# A helical minibinder against a flatworm TED_complement domain protein

The target is a TED_complement domain-containing protein from Platyhelminthes, possibly a single domain of it: MGALSNLLYAMGNLEFSDSQRQASLALEYLCRTYPLVDEVVSESMGPVLHEEFIKNPDSHYLQMTPLQADILVSNKVNYTGGGWFTCFHQ

The starting design is a minibinder of 94 residues: SEAAKKIIRFLLGDEDDPDEGIIGALALAKAVQLVLENPDDSLEELYKKIKKEYEKFKKEFGVEFDEEIDKEIDSAIKLFMKDMYKRKKKKLNQ

Structure prediction before any mutation:
């Protein structure tokens, strides 16, 4: 899986909210710009989370439930948790 | 358009090297941050900044890409940043 799967994983990583924010803002732009990307993301996260994400991309992750986070993390992305955090907090 | 196809292929493609997907995702997210945090930067200034961050990510992960792959990733990131820059300008004009 490419960059899209890694962005979804990062958005679901409840441990690092700054990383969630950056992934959410990038994903929202991609979904609004490229309908094919929006289709893939919507299928991956389900309609409820997708609506929350599109409606409030800069805030929805602050209230994300563990179940929602698990949906994003389980989308078969490469594991990058620690590396992702390090790259964004410097 | 051809630019849109390249960006979509980069986002949805199955890379043989998983590091391409990881580095690509980090660079895309950083591009968002740079555009938002530097409202007065020109596109050329933003390109310079994202190039530095891309090289930093590769160094931090200990990754080297073939010249062809490196050029393709750099090109896709810049196209993404350009599109985002244009979107930001349209909002300011409304």
């Amino acid at each position: 899986m490419g960059a899209l799967s890694n962005l979804l994983y990062a958005m679901g990583n409840l441990e690092f909210s700054d990383s969630q924010r950056q992934a959410s803002l990038a994903l929202e732009y991609l979904c609004r710009t490229y309908p094919l990307v929006d289709e893939v993301v919507s299928e991956s996260m389900g309609p409820v989370l997708h609506e929350e994400f599109i409606k409030n991309p800069d805030s929805h992750y602050l209230q994300m439930t563990p179940l929602q986070a698990d949906i994003l993390v389980s989308n078969k992305v490469n594991y990058t948790g620690g590396g992702w955090f390090t790259c964004f907090h410097q | 358009s051809e630019a849109a196809k390249k960006i979509i292929r980069f986002l949805l493609g199955d890379e043989d090297d998983p590091d391409e997907g990881i580095i690509g995702a980090l660079a895309l997210a950083k591009a968002v941050q740079l555009v938002l945090e530097n409202p007065d930067d020109s596109l050329e200034e933003l390109y310079k900044k994202i190039k530095k961050e891309y090289e930093k990510f590769k160094k931090e992960f200990g990754v080297e890409f073939d010249e062809e792959i490196d050029k393709e990733i750099d090109s896709a990131i810049k196209l993404f940043m350009k599109d985002m820059y244009k979107r930001k300008k349209k909002k300011l004009n409304q």

The site is largely helical and offers both aliphatic and aromatic surfaces. The binder's first helix lies against target A3, L4, L30, Y34, L36 and V40. Its second helix runs past target L7, Q22, L25 and A26 and reaches W84 and F88, while its fourth meets target Y29, L30 and Y34.

All structures and binding effects described here are model predictions, and experiments might show otherwise. Each round applies one or more mutations to the incumbent, the best design so far, and is judged against it.

## Along the second helix

Round 1 tests P18→L. Relative to the incumbent, the binder's predicted affinity is lowered. Binder P18, early in the second helix, only grazes target N78, and with leucine the model finds no reliable binding arrangement. So faint a contact hardly explains the loss. Proline restricts the backbone and often suits the start of a helix, so its role may be structural. The starting design stays.

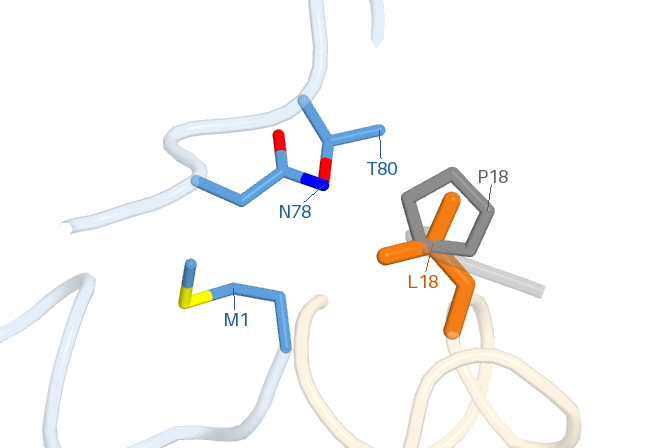
P18→L near target M1, N78 and T80, with the old side chain in gray, the new one in orange and target residues in blue. The close-ups each come from a single predicted structure, whose polar contacts are dashed; the discussion ignores those that don't recur across predictions.

Within the binder, the A25→L mutation of round 2 decreases the computed affinity. The alanine's methyl group rests against target A3, L7 and W84, whereas the leucine variant cannot be placed with confidence. The likely reason is crowding: where a helix approaches its partner closely, a larger side chain can hold the surfaces apart, however suitable its chemistry. Alanine is retained.

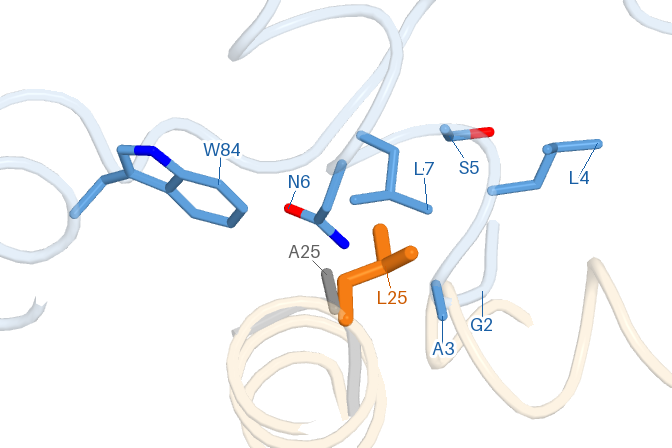
A25→L beside target A3, L4, N6, L7 and W84, with the variant laid onto the earlier design's pose.

Per the model, L28→I in round 3 boosts affinity. Binder L28 brushes target A3, while the isoleucine lightly touches target L7 and L30 instead. The two side chains are isomers, but isoleucine branches closer to the backbone, which may fit this nonpolar surface better. The contacts are faint either way, so that explanation is tentative. The I28 design becomes the incumbent.

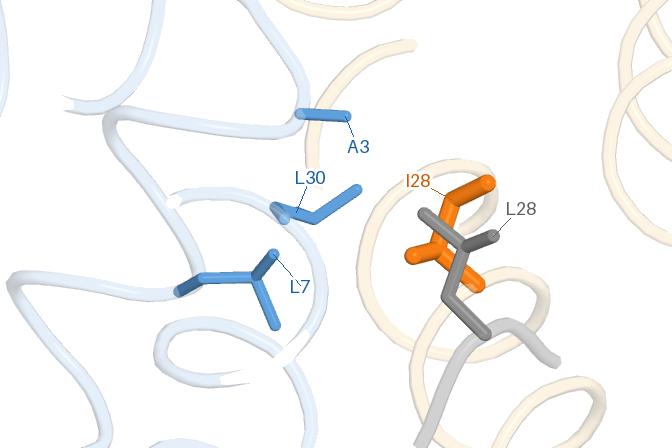
L28→I with target A3, L7 and L30.

In round 4, V32→D renders the binder far less sticky toward the target in the prediction. Binder V32 sits against target A26, and the aspartate variant has no dependable docked structure. A carboxylate pressed onto a methyl group would give up its water without gaining a polar partner, a plausible cause of so large a penalty. Valine stays.

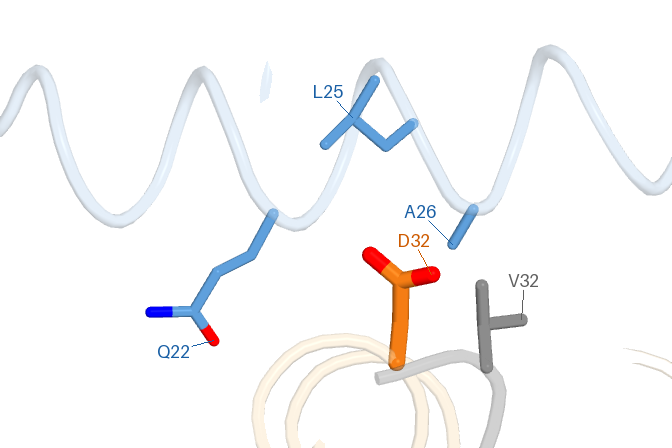
V32→D with target Q22, L25 and A26.

Consider Q33→L, in round 5. Predicted affinity falls below that of the incumbent. Binder Q33 makes only glancing contact with target Q22 and F88. Leucine settles more firmly onto target Q22, as does binder A29, but the whole binder shifts. Binder L12 leaves target V40, binder I22 leaves target Y79, and binder A25 leaves target W84. The local gain appears to cost more elsewhere, and the mutation is dropped.

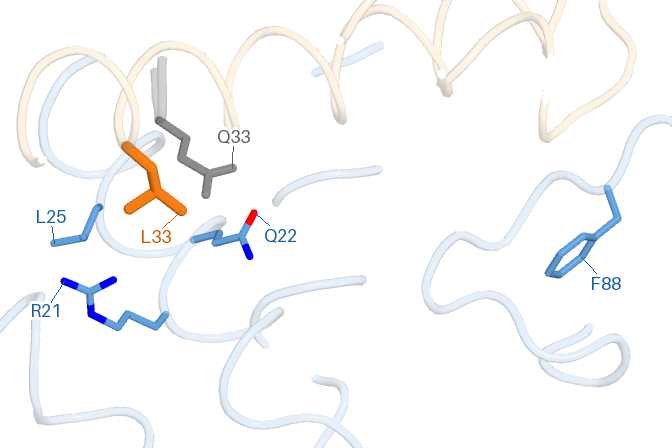
Q33→L with target R21, Q22, L25 and F88.

At the same position, Q33→S in round 6 also decreases the modelled affinity. Serine still skims target Q22 but no longer reaches F88. Binder F61, in the third helix, picks up target W84, while binder A25 loses both W84 and N6. Since a nonpolar and a short polar replacement each disturb the seating of A25, glutamine's combination of length and polarity may help keep this helix in position. Q33 remains.

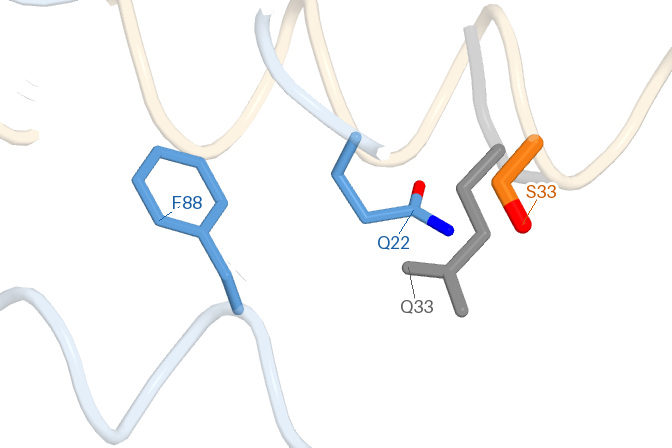
Q33→S with target Q22 and F88.

## Nonpolar patches and the rim

Per the model, L12→F together with F80→A, in round 7, lowers affinity sharply. In the incumbent, binder L12 at the end of the first helix nestles among target L4, L36 and V40, and binder F80 in the fourth helix covers target Y29 and L30. The double mutant yields no credible pose. A rigid ring could overfill the first patch, and alanine could leave the second bare, but the round cannot apportion the blame. Neither mutation is kept.

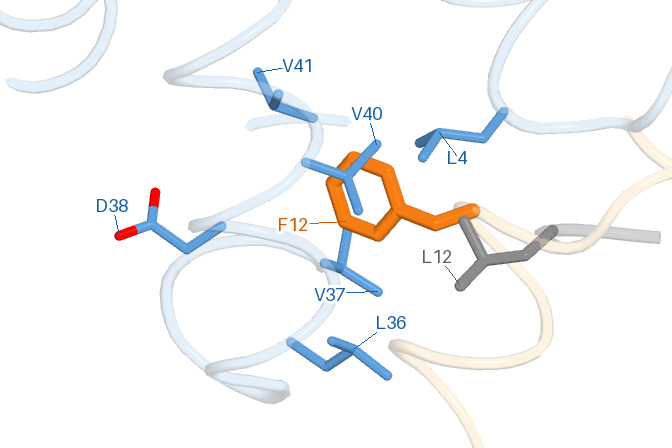
L12→F among target L4, L36, V37 and V40, with the variant laid onto the earlier design's pose.

In round 8, the binder mutation L36→R renders the design much stickier toward the target, as computed. The leucine, in the second helix, has no steady partner on the target, whereas arginine lies against target L25. Binder V32 also gains target Y29, although binder L12 loses target L36 and binder I22 loses target Y79.

Arginine's long aliphatic stem can cover a nonpolar neighbor while its charged tip stays in water. That reach probably matters here, since no salt bridge appears. The R36 design is the new incumbent.

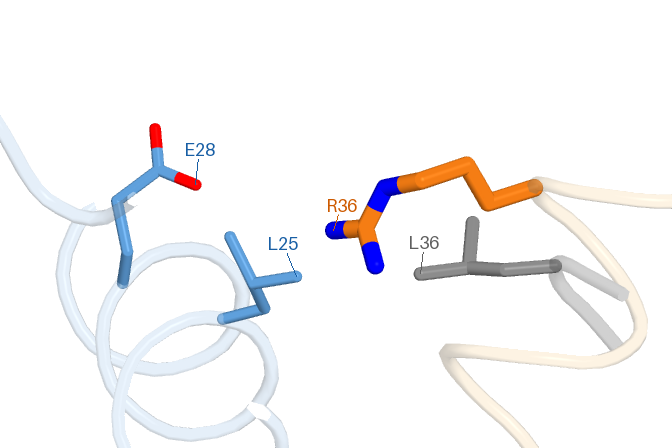
Binder L36→R with target L25 and E28.

Consider I22→K, in round 9. Predicted affinity is neither appreciably raised nor lowered. Both side chains just brush target N6 from the binder's second helix, and elsewhere binder L12 loses its packing on target L4. Tolerance of a charge suggests that position 22 is fairly exposed in this pose. The incumbent keeps its isoleucine.

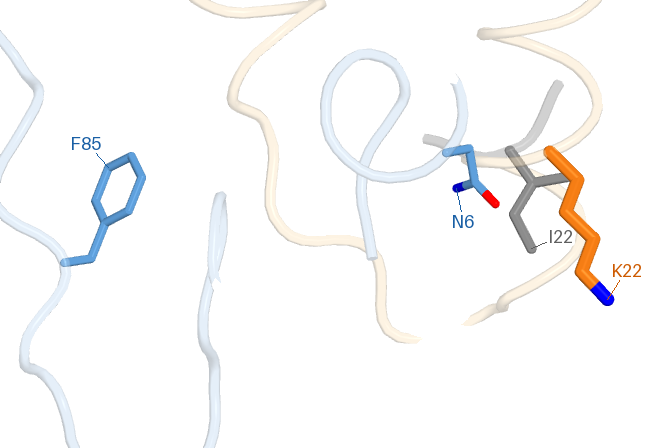
I22→K with target N6 and F85.

Within the binder's third helix, E44→K in round 10 leaves the computed affinity about the same. Neither residue holds a contact with the target, so the reversed charge has no evident partner. A backbone hydrogen bond appears between binder E15 and target M1, with no clear benefit. The mutation is not carried forward.

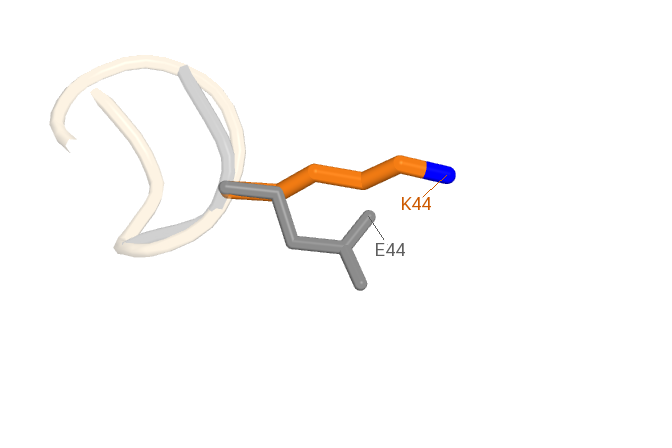
E44→K, with the old binder laid onto the new pose and no target residue close enough to be drawn.

## The first helix and its loop

Per the model, D14→E with E15→P, in round 11, does little to affinity. Both positions lie in the loop after the binder's first helix. D14 hydrogen-bonds to the backbone of target M1, while the longer glutamate merely grazes target M1 and G2. Proline packs against both of these, where E15 only brushed M1. Binder L26 and F61 also gain target F88 and C87, respectively. The added packing may offset the lost hydrogen bond, and the incumbent stands.

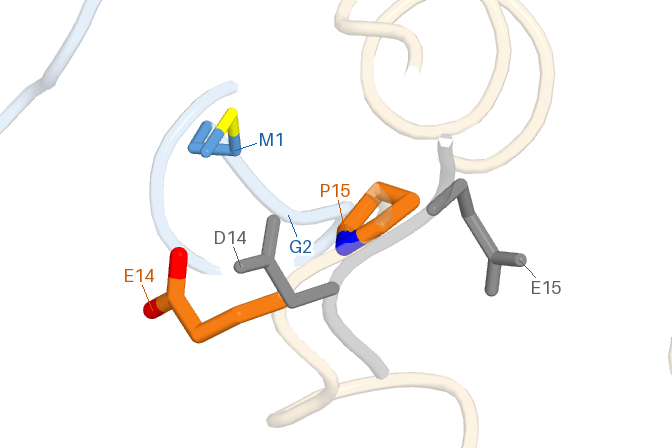
D14→E and E15→P with target M1 and G2.

In round 12, I8→V leaves the binder about as sticky as before in the prediction. Binder I8, in the first helix, leans on target Y34. Valine preserves that contact and also meets target L36 and V37. Binder L12 trades target L4 for target L36, and binder F80 gains target Y34. The smaller branched side chain seems to fill the space adequately after some resettling, but brings no advantage, so I8 stays.

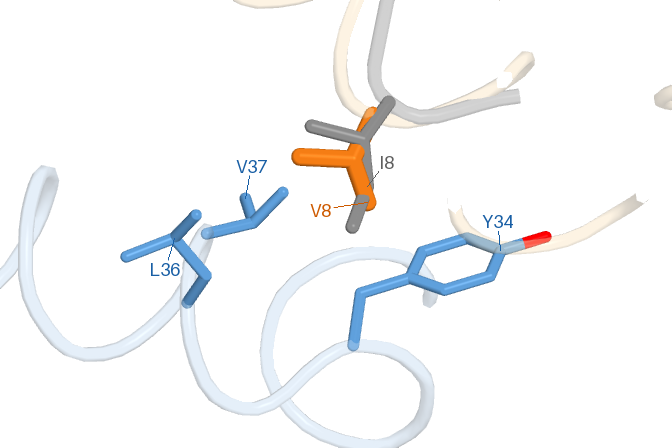
I8→V with target Y34, L36 and V37.

Consider D14→E with M81→I, in round 13. Predicted affinity is essentially level with the incumbent's. Glutamate again gives up the hydrogen bond to target M1 for a light touch, and binder position 81, in the fourth helix, has no lasting target contact with either side chain. Binder I22 gains target T80, and binder F61 gains target C87. The hydrogen bond thus looks dispensable, at least in these combinations. Neither mutation is adopted.

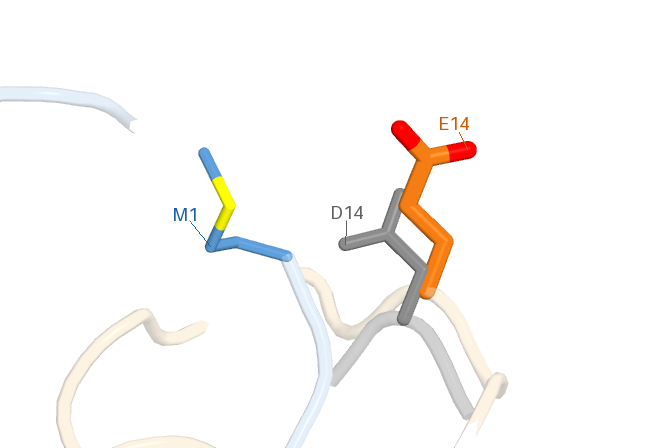
D14→E with target M1.

Within the binder's first helix, R9→E in round 14 makes no real difference to the modelled affinity. Although it adjoins I8, this position engages the target with neither arginine nor glutamate. Successive helical residues point in different directions, which probably lets this charge reverse harmlessly. R9 is retained.

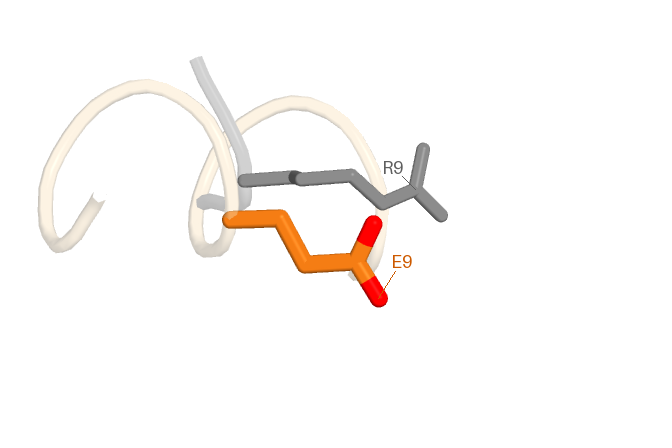
R9→E, with no target residue close enough to be drawn.

Per the model, I8→A in round 15 lowers affinity greatly. Alanine loses isoleucine's contact with target Y34 and finds no steady replacement. Binder A4 comes away from that tyrosine too, and a new contact between binder L12 and target L36 does not compensate. Read alongside the valine variant, this suggests that position 8 can spare one carbon but needs enough nonpolar bulk to reach the ring. The incumbent is unchanged.

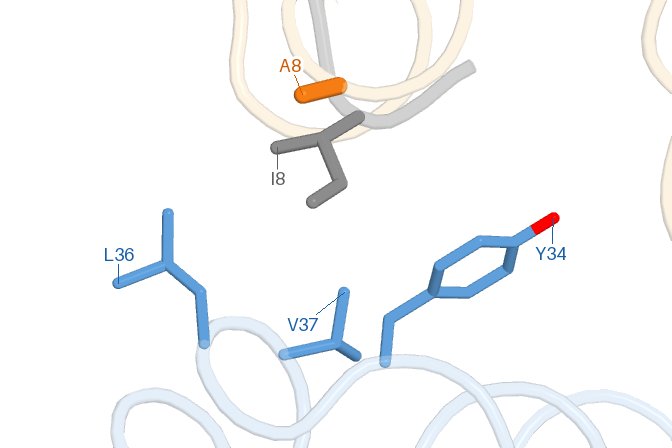
I8→A with target Y34, L36 and V37.

In round 16, E15→P with E72→Y renders the binder stickier toward the target in the prediction. Proline rests on target G2, replacing glutamate's faint touch on target M1, and may also stiffen the loop. Binder position 72, in the fourth helix, has no steady target contact before or after, so any contribution from tyrosine would presumably be indirect.

Proline is never tested alone, and its earlier pairing with D14→E gave no predicted gain. The credit therefore belongs to the pair, and both mutations enter the incumbent.

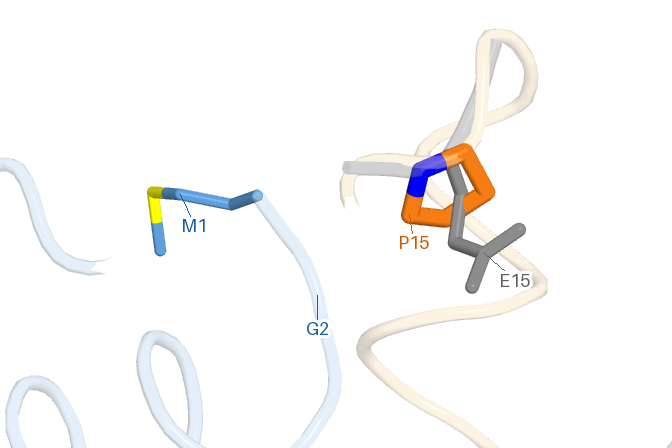
E15→P with target M1 and G2, the old binder laid onto the new pose.

## Around target Y29 and Q22

Consider M84→A, in round 17. Predicted affinity drops far below the incumbent's. Binder M84, in the fourth helix, lies against target Y29. Alanine still contacts that residue, and the only contact lost is between binder P15 and target G2, so the contacts alone explain little of the drop. Methionine's long, pliable side chain probably covers the aromatic ring much more fully than a methyl group can. M84 stays.

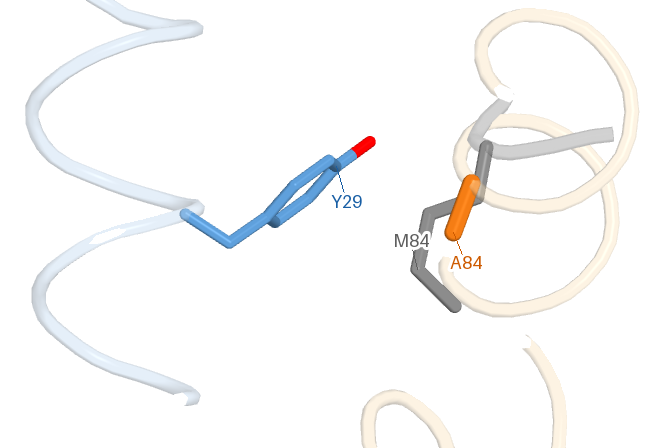
M84→A with target Y29.

Within the binder's second helix, A29→L in round 18 decreases the computed affinity. The alanine lightly touches target L7, Q22 and A26, while leucine presses on L7 and Q22. Binder F80 gains target Y34, and binder R36 moves away from the like charge of target R21. These changes look favorable and do not account for the result. As at position 25, the extra bulk may strain a close approach. Alanine is kept.

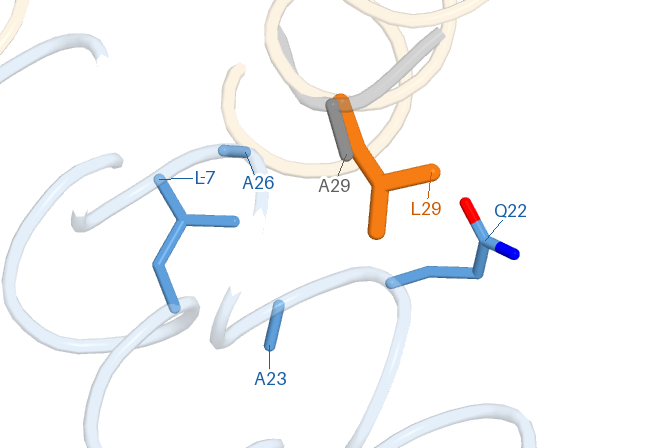
A29→L with target L7, Q22, A23 and A26.

## What the target asks of a binder

The best design is the incumbent from round 16, which carries E15→P, L28→I, L36→R and E72→Y. Its interface is modelled with confidence, and it is predicted to bind far better than the starting design.

Its sequence is: SEAAKKIIRFLLGDPDDPDEGIIGALAIAKAVQLVRENPDDSLEELYKKIKKEYEKFKKEFGVEFDEEIDKYIDSAIKLFMKDMYKRKKKKLNQ

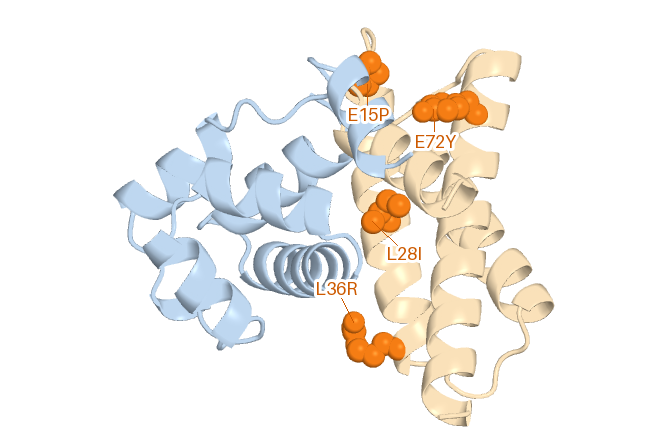
The whole final complex, with the target in pale blue, the binder in pale orange and the side chains that differ from the start as orange spheres.

The predictions favor nonpolar cover for the target's Y34 and Y29. Binder A4, I7 and I8 gather on target Y34, to which binder D83 adds a hydrogen bond, and position 8 does best with isoleucine or valine. Binder F80 and M84 cover target Y29, with position 84 preferring methionine's length to alanine. Binder L11 and L12 extend the nonpolar surface to target L30, V40 and Y79, and L11 makes a backbone hydrogen bond to target L4. The predictions also favor keeping binder L12 and F80, though they are only tested together.

Along the binder's second helix, the model prefers proline at 18, small residues at 25 and 29, isoleucine at 28, nonpolar valine at 32 and glutamine at 33. Arginine at 36 gives the largest predicted gain, even though it ends up near the like charge of target R21. Binder P15 and Y72 are favored as a pair, while positions 9, 22 and 44 tolerate the charge changes tried.

The changes to avoid, according to the predictions, are a negative charge against target A26, added bulk where the second helix runs close to the target, and trimming binder positions 8 or 84 to alanine.